# Designing a nanobody against the PH domain of human Docking protein 3

Target sequence: PIKDGILYQQHVKFGKKCWRKVWALLYAGGPSGVARLESWEVRDGGLGAAGDRSAGPGRRGERRVIRLADCVSVLPADGESCPRDTGAFLLTTTERSHLLAAQHRQAWMGPICQLAF

Starting nanobody: QVQLQESGGGLVQAGGSLKLSCTASGLTFSDYDMGWFRQIARKKREFVASIDAGSGRTNYLDSVKGRFIISRDDAKNTLYLQMNSLKPEDTAVYYCAADKGSWDIIGVKTKIYWGQGTQVTVSS

Backbone model:
């Protein structure tokens, strides 16, 4: 991956919005696959107990993939309530919209835009 | 077909305890966030407690925190609610709920599956 780290993604359950911490991997595409953003939910209790950020495939949550070829826009999402010390941005694909937040959102938005467009 | 079936309700004196169970079928239980809601006649369903899939993180309504304990056994496809120090105000129909959730803020809303409810009556 050309970038990895913590993102937050908005999730809705029981009719309520919440932010979930995810580990994200940004790939530029090549022999290993297409340009994409992969992510999976990070276990908060696990981090607190062990500081473990190694939740690999199949540990708890499904690995989710956003193909950058499907992206139609990446825009700042000012006005959204987001986790402390983060900024939100909206990644829209042909079928879905993903609301994300990061400490340095431009550090994610820039490379994503470069790879998608 | 998804089914959620509650059990364990009944009549109990104030200060007593009950343990509710909810057995699920027709879904991959370990993928679902699970919760308990309660409803007094003619009022909106009230959130009581939830437990996340995988992480097991719990959340509670403030008025039950410290008295109720939510838990899940993914091997048995069963959700539990241990209710201690029951008060007359806890009298309600208790519903089991399952929600896989949605990461798409504009797309198709997820379906929340509900049980049929079990009556809990706390006498003074």
């Amino acid at each position: 991956p050309i970038k990895d780290g913590i993102l937050y993604q908005q999730h809705v359950k029981f009719g309520k919005k919440c932010w979930r911490k995810v580990w994200a991997l940004l790939y530029a595409g090549g022999p290993s696959g297409v340009a994409r953003l992969e992510s999976w939910e990070v276990r908060d209790g696990g981090l607190g107990a062990a500081g473990d950020r190694s939740a690999g495939p199949g540990r708890r949550g499904e690995r989710r993939v956003i193909r950058l070829a499907d992206c139609v826009s990446v825009l700042p999402a000012d006005g959204e309530s987001c986790p402390r010390d983060t900024g939100a941005f909206l990644l829209t694909t042909t079928e879905r919209s993903h609301l994300l937040a990061a400490q340095h959102r431009q550090a994610w938005m820039g490379p994503i835009c470069q790879l998608a467009f | 077909q998804v089914q959620l079936q509650e059990s364990g309700g009944g009549l109990v004196q104030a200060g007593g305890s009950l343990k509710l169970s909810c057995t699920a079928s027709g879904l991959t239980f370990s993928d679902y966030d699970m919760g308990w809601f309660r409803q007094i006649a003619r009022k909106k369903r009230e959130f009581v407690a939830s437990i996340d899939a995988g992480s097991g993180r719990t959340n509670y309504l403030d008025s039950v925190k410290g008295r109720f304990i939510i838990s899940r056994d993914d091997a048995k496809n069963t959700l539990y609610l241990q209710m201690n120090s029951l008060k007359p105000e806890d009298t309600a129909v208790y519903y089991c709920a399952a929600d896989k959730g949605s990461w798409d803020i504009i797309g198709v809303k997820t379906k929340i599956y509900w049980g049929q409810g079990t009556q809990v009556t706390v006498s003074s």

The site spans target strand residues Q9–K13, K17, R20, E41, R64, L90, S97 and L99, plus loop residues including F14 and R96. Initially, the binder's CDR3 lies along Q9–F14 and S97, while its D33 and D52 form salt bridges with target K13 and R20.

Substitutions are always in the binder, which is numbered sequentially rather than by an antibody scheme. Every structure and binding outcome here is computed, not measured.

## 1. G54→S and S102→K

What is the predicted verdict on this mutant: tighter, looser or the same?

Result: Looser. In the starting design, G54 in CDR2 grazes target R60, and S102 in CDR3 hydrogen-bonds to target H11 and V12. The mutant has no reliable pose. Lysine may be unwelcome near target K13, another positive charge.

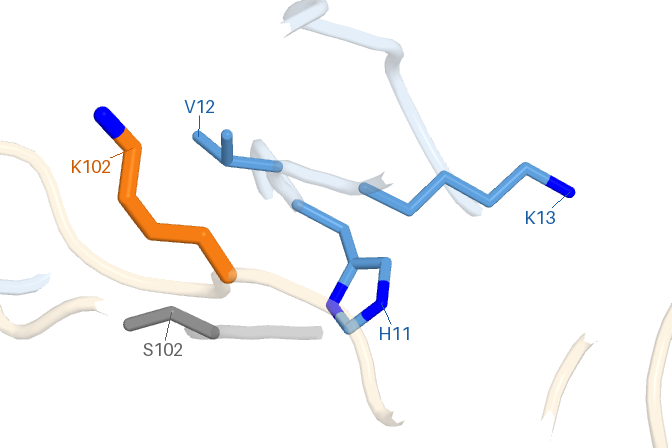
S102→K overlaid on the earlier pose near target H11, V12 and K13, with the old side chain gray, the new orange and target residues blue. These views use one predicted model apiece and draw its polar contacts as dashes; the text follows the consensus of the predictions, so the two can differ.

## 2. G35→F and S55→E

Does the pair leave predicted binding unchanged?

Result: No, it falls sharply. G35 in CDR1 only brushes target F14, and S55 in CDR2 makes no lasting contact. The mutant cannot be placed confidently. Phenylalanine may crowd F14, or glutamate may repel target E41 and D44.

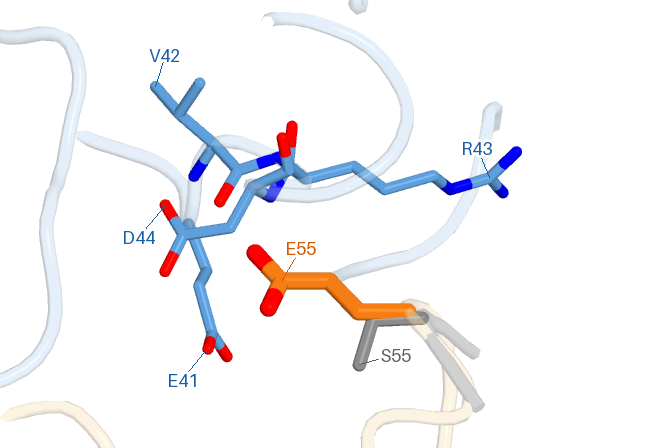
S55→E overlaid on the earlier pose near target E41–D44.

## 3. W103→K and D104→N

Is this mutant a tighter or a looser predicted binder than the best design so far?

Result: Looser. Binder W103 rests against target Q9, H11, R20 and R64; lysine trades that broad surface for likely repulsion from R64 and R96. Binder N104 also lacks the aspartate's hydrogen bond to the target S97 backbone. Both changes make this basic patch's partner more positive, probably a poor match.

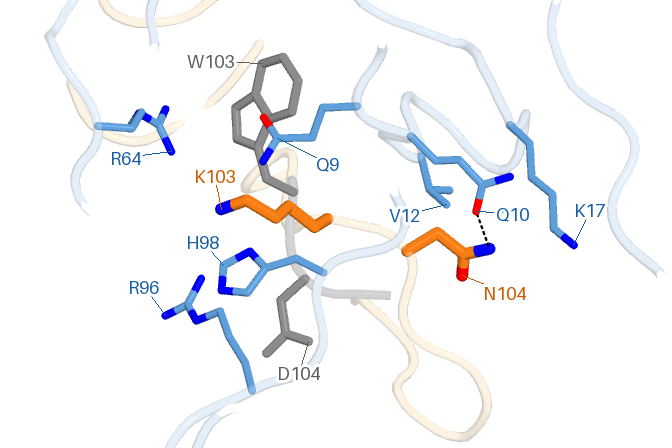
W103→K and D104→N with target residues including Q9, R64 and R96.

## 4. S102→V and W103→Q

Is any binding penalty predicted?

Result: Yes, a penalty. No dependable pose emerges. Glutamine adds no positive charge, so losing the tryptophan's large ring may be costly in itself, though valine could also disturb the backbone pairing with target V12.

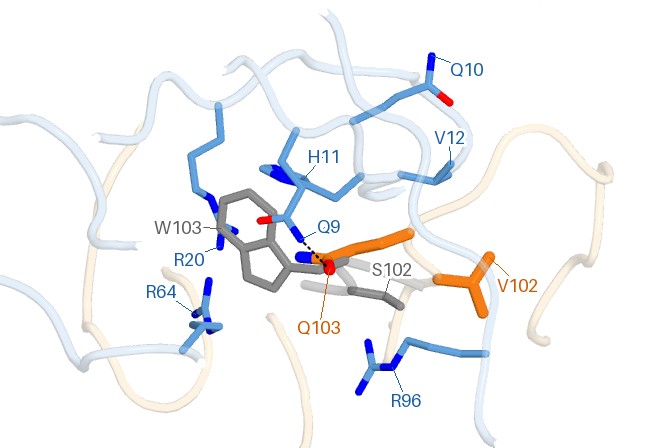
S102→V and W103→Q with target residues including H11, V12, R20 and R64.

## 5. D33→Y and A98→S

Which way does predicted affinity move?

Result: Upward, and both substitutions are carried forward. In CDR1, D33 gives up its salt bridges to target K13 and R20, while tyrosine packs against H11 and K13 and hydrogen-bonds to H11. Ring packing may be worth more here than charge pairing. Binder position 98 skims target F14 either way, making tyrosine the likelier contributor, though neither is tested alone.

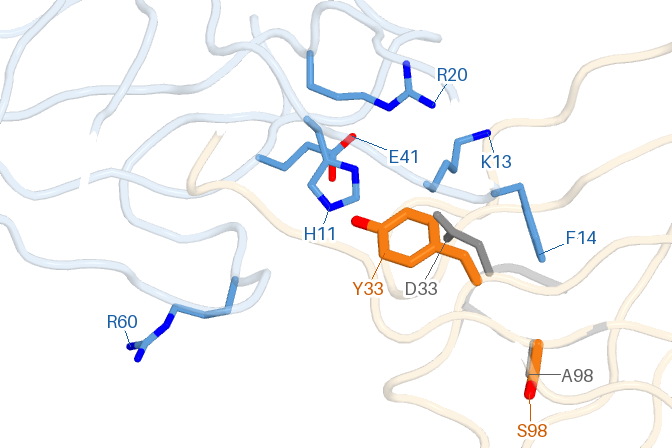
D33→Y and A98→S with target residues including H11, K13, F14 and R20.

## 6. D104→G and I105→V

Tighter, looser or the same: what is the prediction?

Result: Looser. Glycine loses the binder's side-chain hydrogen bond to the target S97 backbone. Valine keeps its own backbone bond to S97 and touches target Q10, but no longer packs against S97 or L99. Binder V108 gains contact with target R96, apparently too little to compensate.

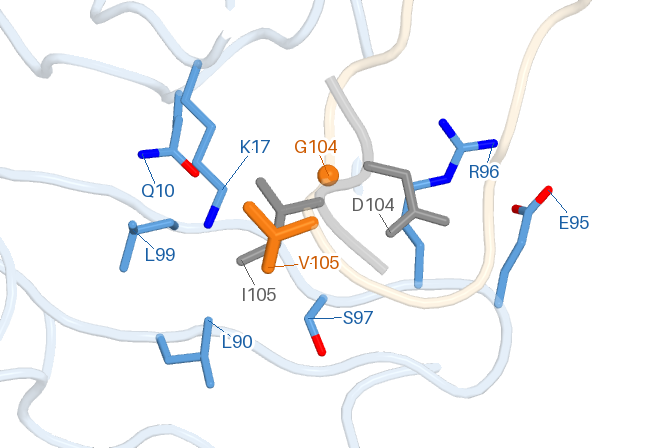
D104→G and I105→V with target residues including Q10, R96, S97 and L99.

## 7. S55→G and I105→T

Is binding predicted to stay unchanged?

Result: No, it rises greatly, and this mutant becomes the best design so far. Binder I105 reaches target Q10, S97 and L99; threonine instead hydrogen-bonds to Q10 and nestles against Q10, H11, V12 and K17. Its hydroxyl and methyl plausibly suit this partly polar strand. Binder W103 gains a backbone bond to target Q9, while binder D52 loses its bridge to K13. G55 merely drops a faint contact with target E41, but may contribute through loop flexibility.

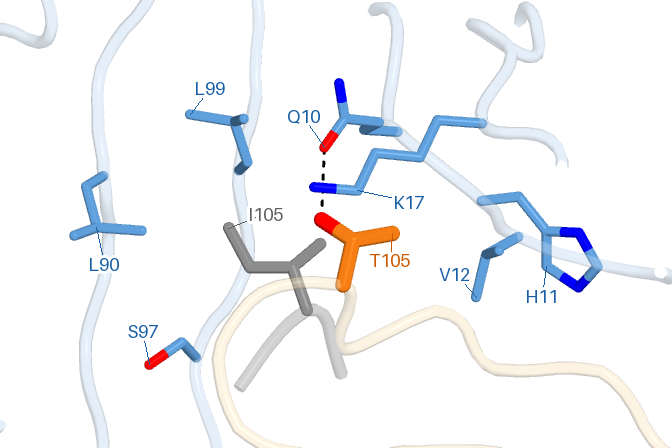
I105→T with target Q10, H11, V12, K17, L90, S97 and L99.

## 8. D52→T and I106→F

Against the best design so far, is this mutant modelled as tighter or looser?

Result: Much looser. Threonine removes CDR2's salt bridge to target R20, while phenylalanine meets the same target L90 and S97 as isoleucine does. Binder Y33 also loses its bond to target H11. The missing bridge is a plausible cause, although the bulkier ring may shift CDR3.

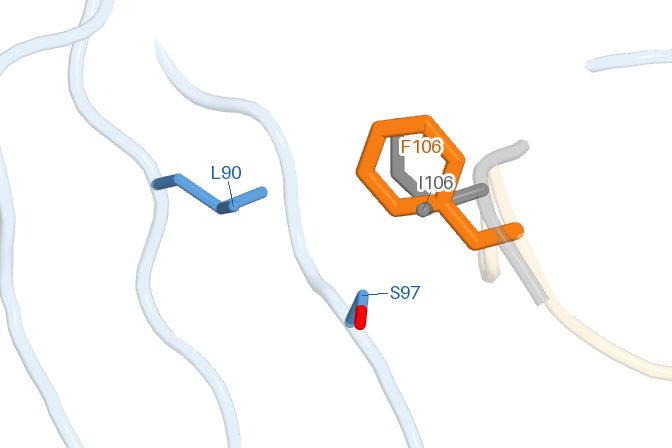
I106→F with target L90 and S97.

## 9. S102→D and D104→A

Do these substitutions carry a predicted penalty?

Result: Yes, a large one. Binder D102 keeps the backbone pairing with target V12 and adds a salt bridge to R96. However, alanine cannot make D104's hydrogen bond to target S97, and binder Y33 loses its bond to H11. A nearby negative charge seems no replacement for D104's particular geometry.

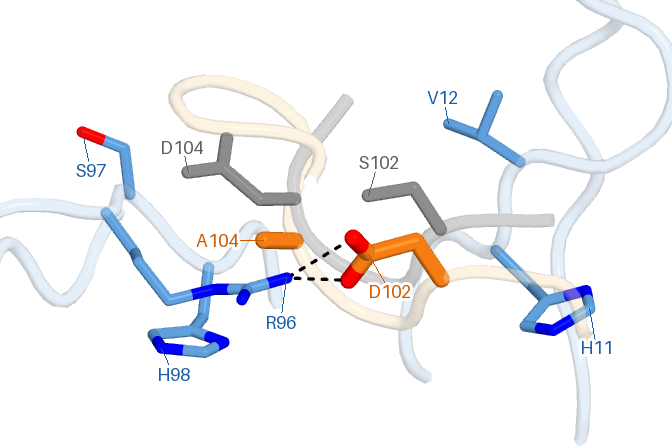
S102→D and D104→A with target H11, V12 and R96–H98.

## 10. Y33→P and S50→G

In which direction does computed affinity go?

Result: Steeply downward. Binder Y33 covers target H11, K13 and F14, and S50 in CDR2 hydrogen-bonds to K13. The mutant has no trustworthy pose. Both hydroxyls disappear, and proline may also distort CDR1.

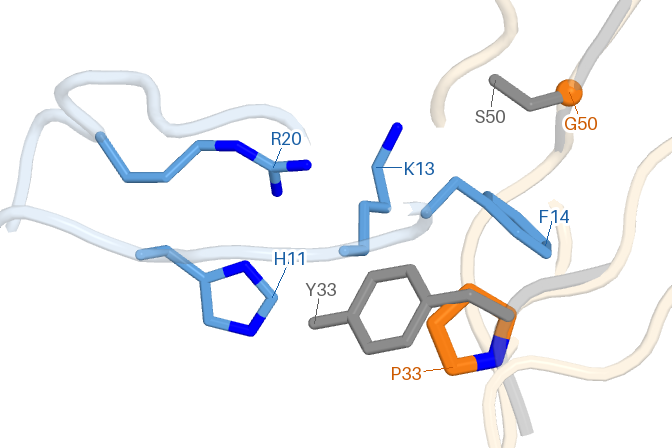
Y33→P and S50→G overlaid on the earlier pose near target H11, K13, F14 and R20.

## 11. Y33→I and I106→R

What is the modelled verdict: tighter, looser or the same?

Result: Looser. Isoleucine retains tyrosine's packing against target K13 and F14 but abandons H11. Arginine leaves target L90 and hydrogen-bonds to the E95 backbone, while binder T105 loses its bond to target Q10. New polar contacts with target K13 apparently fail to offset these losses.

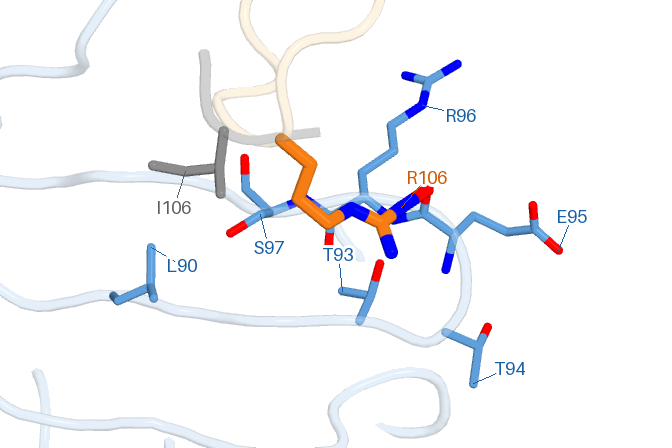
I106→R with target L90 and T93–S97.

## 12. D104→N and T105→S

Does predicted binding hold steady?

Result: No, it drops substantially. Asparagine still touches target R96 but loses the hydrogen bond to S97. Serine keeps threonine's bond to target Q10 yet no longer packs against H11 or K17. The aspartate's charge and the threonine's methyl may both matter; this pair cannot separate them.

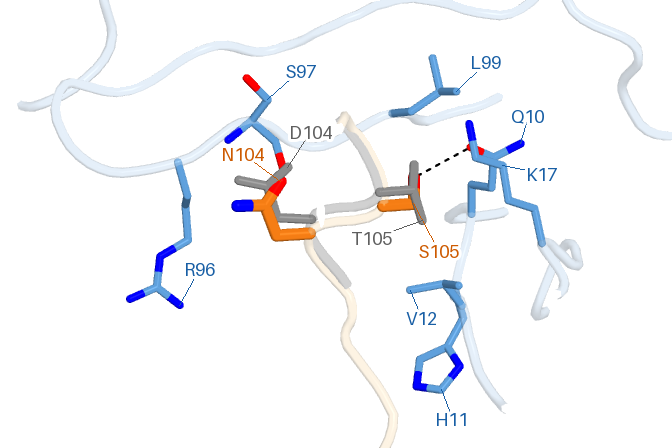
D104→N and T105→S with target residues including Q10, H11, K17, R96 and S97.

## 13. G35→N and G101→S

Is the mutant expected to bind more tightly or more loosely than the best design so far?

Result: Far more loosely. Binder G35 lies by target F14, and G101 in CDR3 skirts target H11–K13. With no convincing pose, the cause is uncertain, but these glycines may allow a close approach that side chains obstruct.

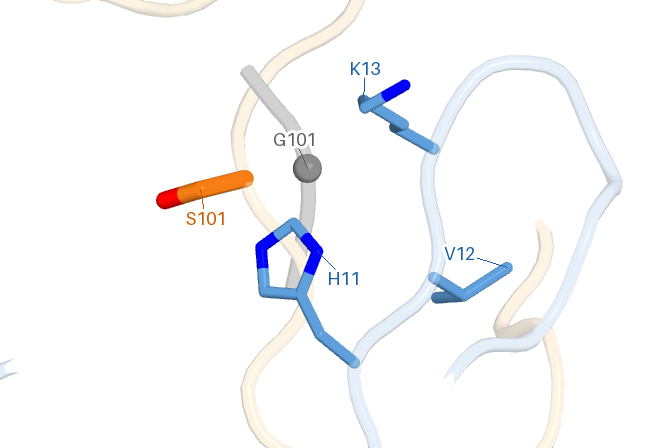
G101→S overlaid on the earlier pose near target H11, V12 and K13.

## 14. Y33→D and G107→S

Is there a predicted cost to binding?

Result: Yes, a cost. Restoring aspartate recovers a salt bridge to target K13 but forfeits tyrosine's contacts with H11 and F14. In CDR3, S107 adds only glancing contact with target R96 and S97. Because binder S98 remains, this supports, without proving, tyrosine's role in mutant 5.

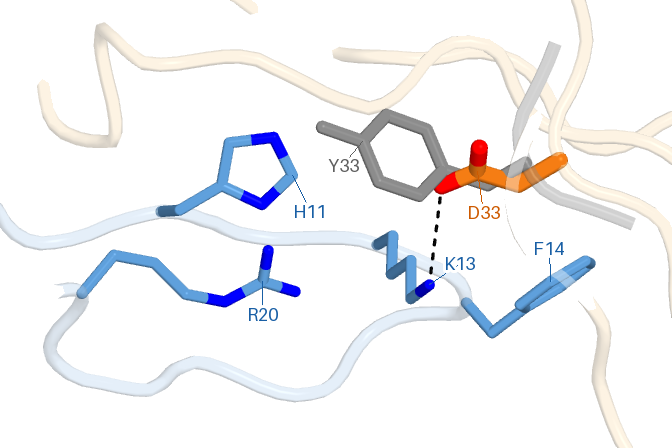
Y33→D with target H11, K13, F14 and R20.

## 15. A97→I and G101→K

Where does predicted affinity head?

Result: Far downward. Binder A97 sits against target F14, and G101 runs beside H11–K13. The mutant's placement is unresolved. Both substitutions add bulk where room may be scarce, and lysine could repel target K13.

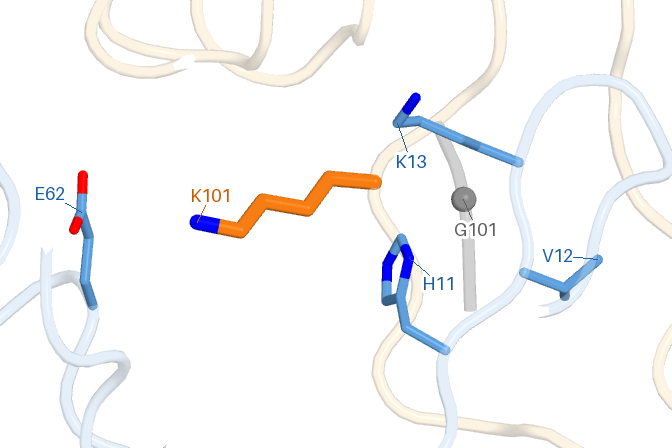
G101→K overlaid on the earlier pose near target H11–K13 and E62.

## 16. A97→M and D104→Y

How is this mutant predicted to bind: tighter, looser or the same?

Result: Much looser. No pose is credible. Methionine may overfill the alanine's space beside target F14, while tyrosine removes the carboxylate that bonds to target S97 next to R96.

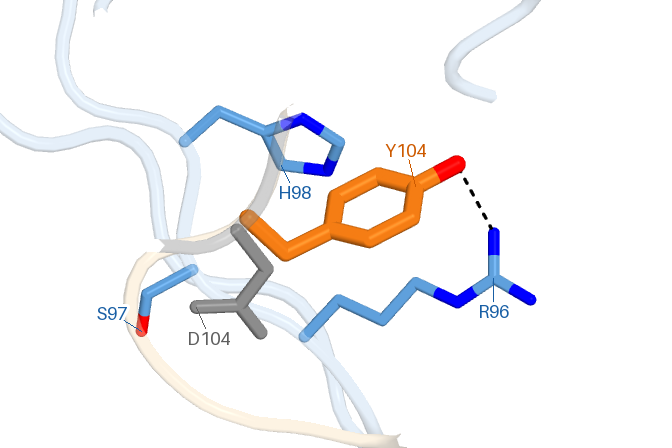
D104→Y with target R96, S97 and H98.

## 17. S98→F and I112→Y

Do these substitutions leave computed binding unchanged?

Result: No, it declines steeply. In CDR3, S98 lightly touches target F14 and I112 packs against it. The mutant yields no well-defined complex. The added rings may crowd F14 or reshape the loop's base.

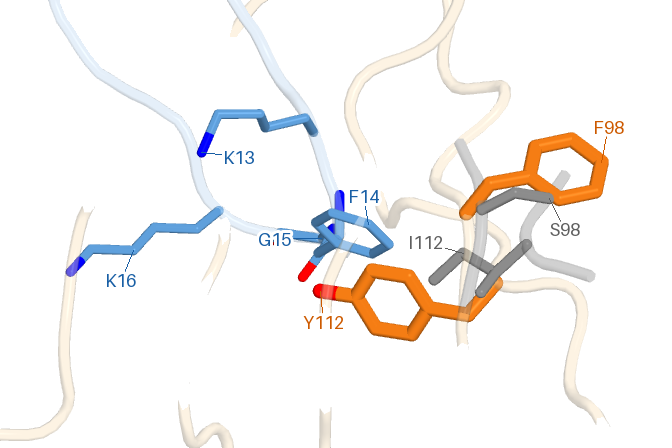
S98→F and I112→Y overlaid on the earlier pose near target K13–K16.

## What does this target want from a binder?

The best design overall is mutant 7, carrying D33→Y, S55→G, A98→S and I105→T. It has a confidently modelled interface and is predicted to bind far better than the start.

Final sequence: QVQLQESGGGLVQAGGSLKLSCTASGLTFSDYYMGWFRQIARKKREFVASIDAGGGRTNYLDSVKGRFIISRDDAKNTLYLQMNSLKPEDTAVYYCASDKGSWDTIGVKTKIYWGQGTQVTVSS

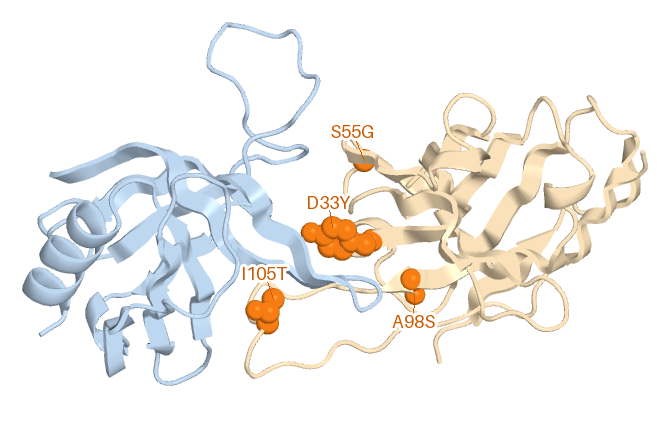
The final complex, with the target pale blue, the binder pale orange and side chains that differ from the start as orange spheres.

Substitutions come in pairs, so individual preferences are inferences. The predictions favor a CDR3 that follows the target's Q9–V12 strand: S102 for backbone pairing, a broad aromatic W103 against H11 and the arginines, and T105 combining a hydrogen bond with compact packing. On the other side, they favor D104 bonding to the target S97 backbone and aliphatic I106 against target L90.

Beyond CDR3, they favor Y33 across target H11, K13 and F14, S50's hydroxyl toward target K13, and acidic D52 opposite target R20. Target F14 is cradled by binder F37, A97, D99 and I112, and seems best served by keeping binder positions 35, 97 and 98 small, along with nearby G101.

The predictions argue against extra bulk around target F14, lysine at binder positions 101–103, replacing D104, and trading a well-packed side chain for a salt bridge alone.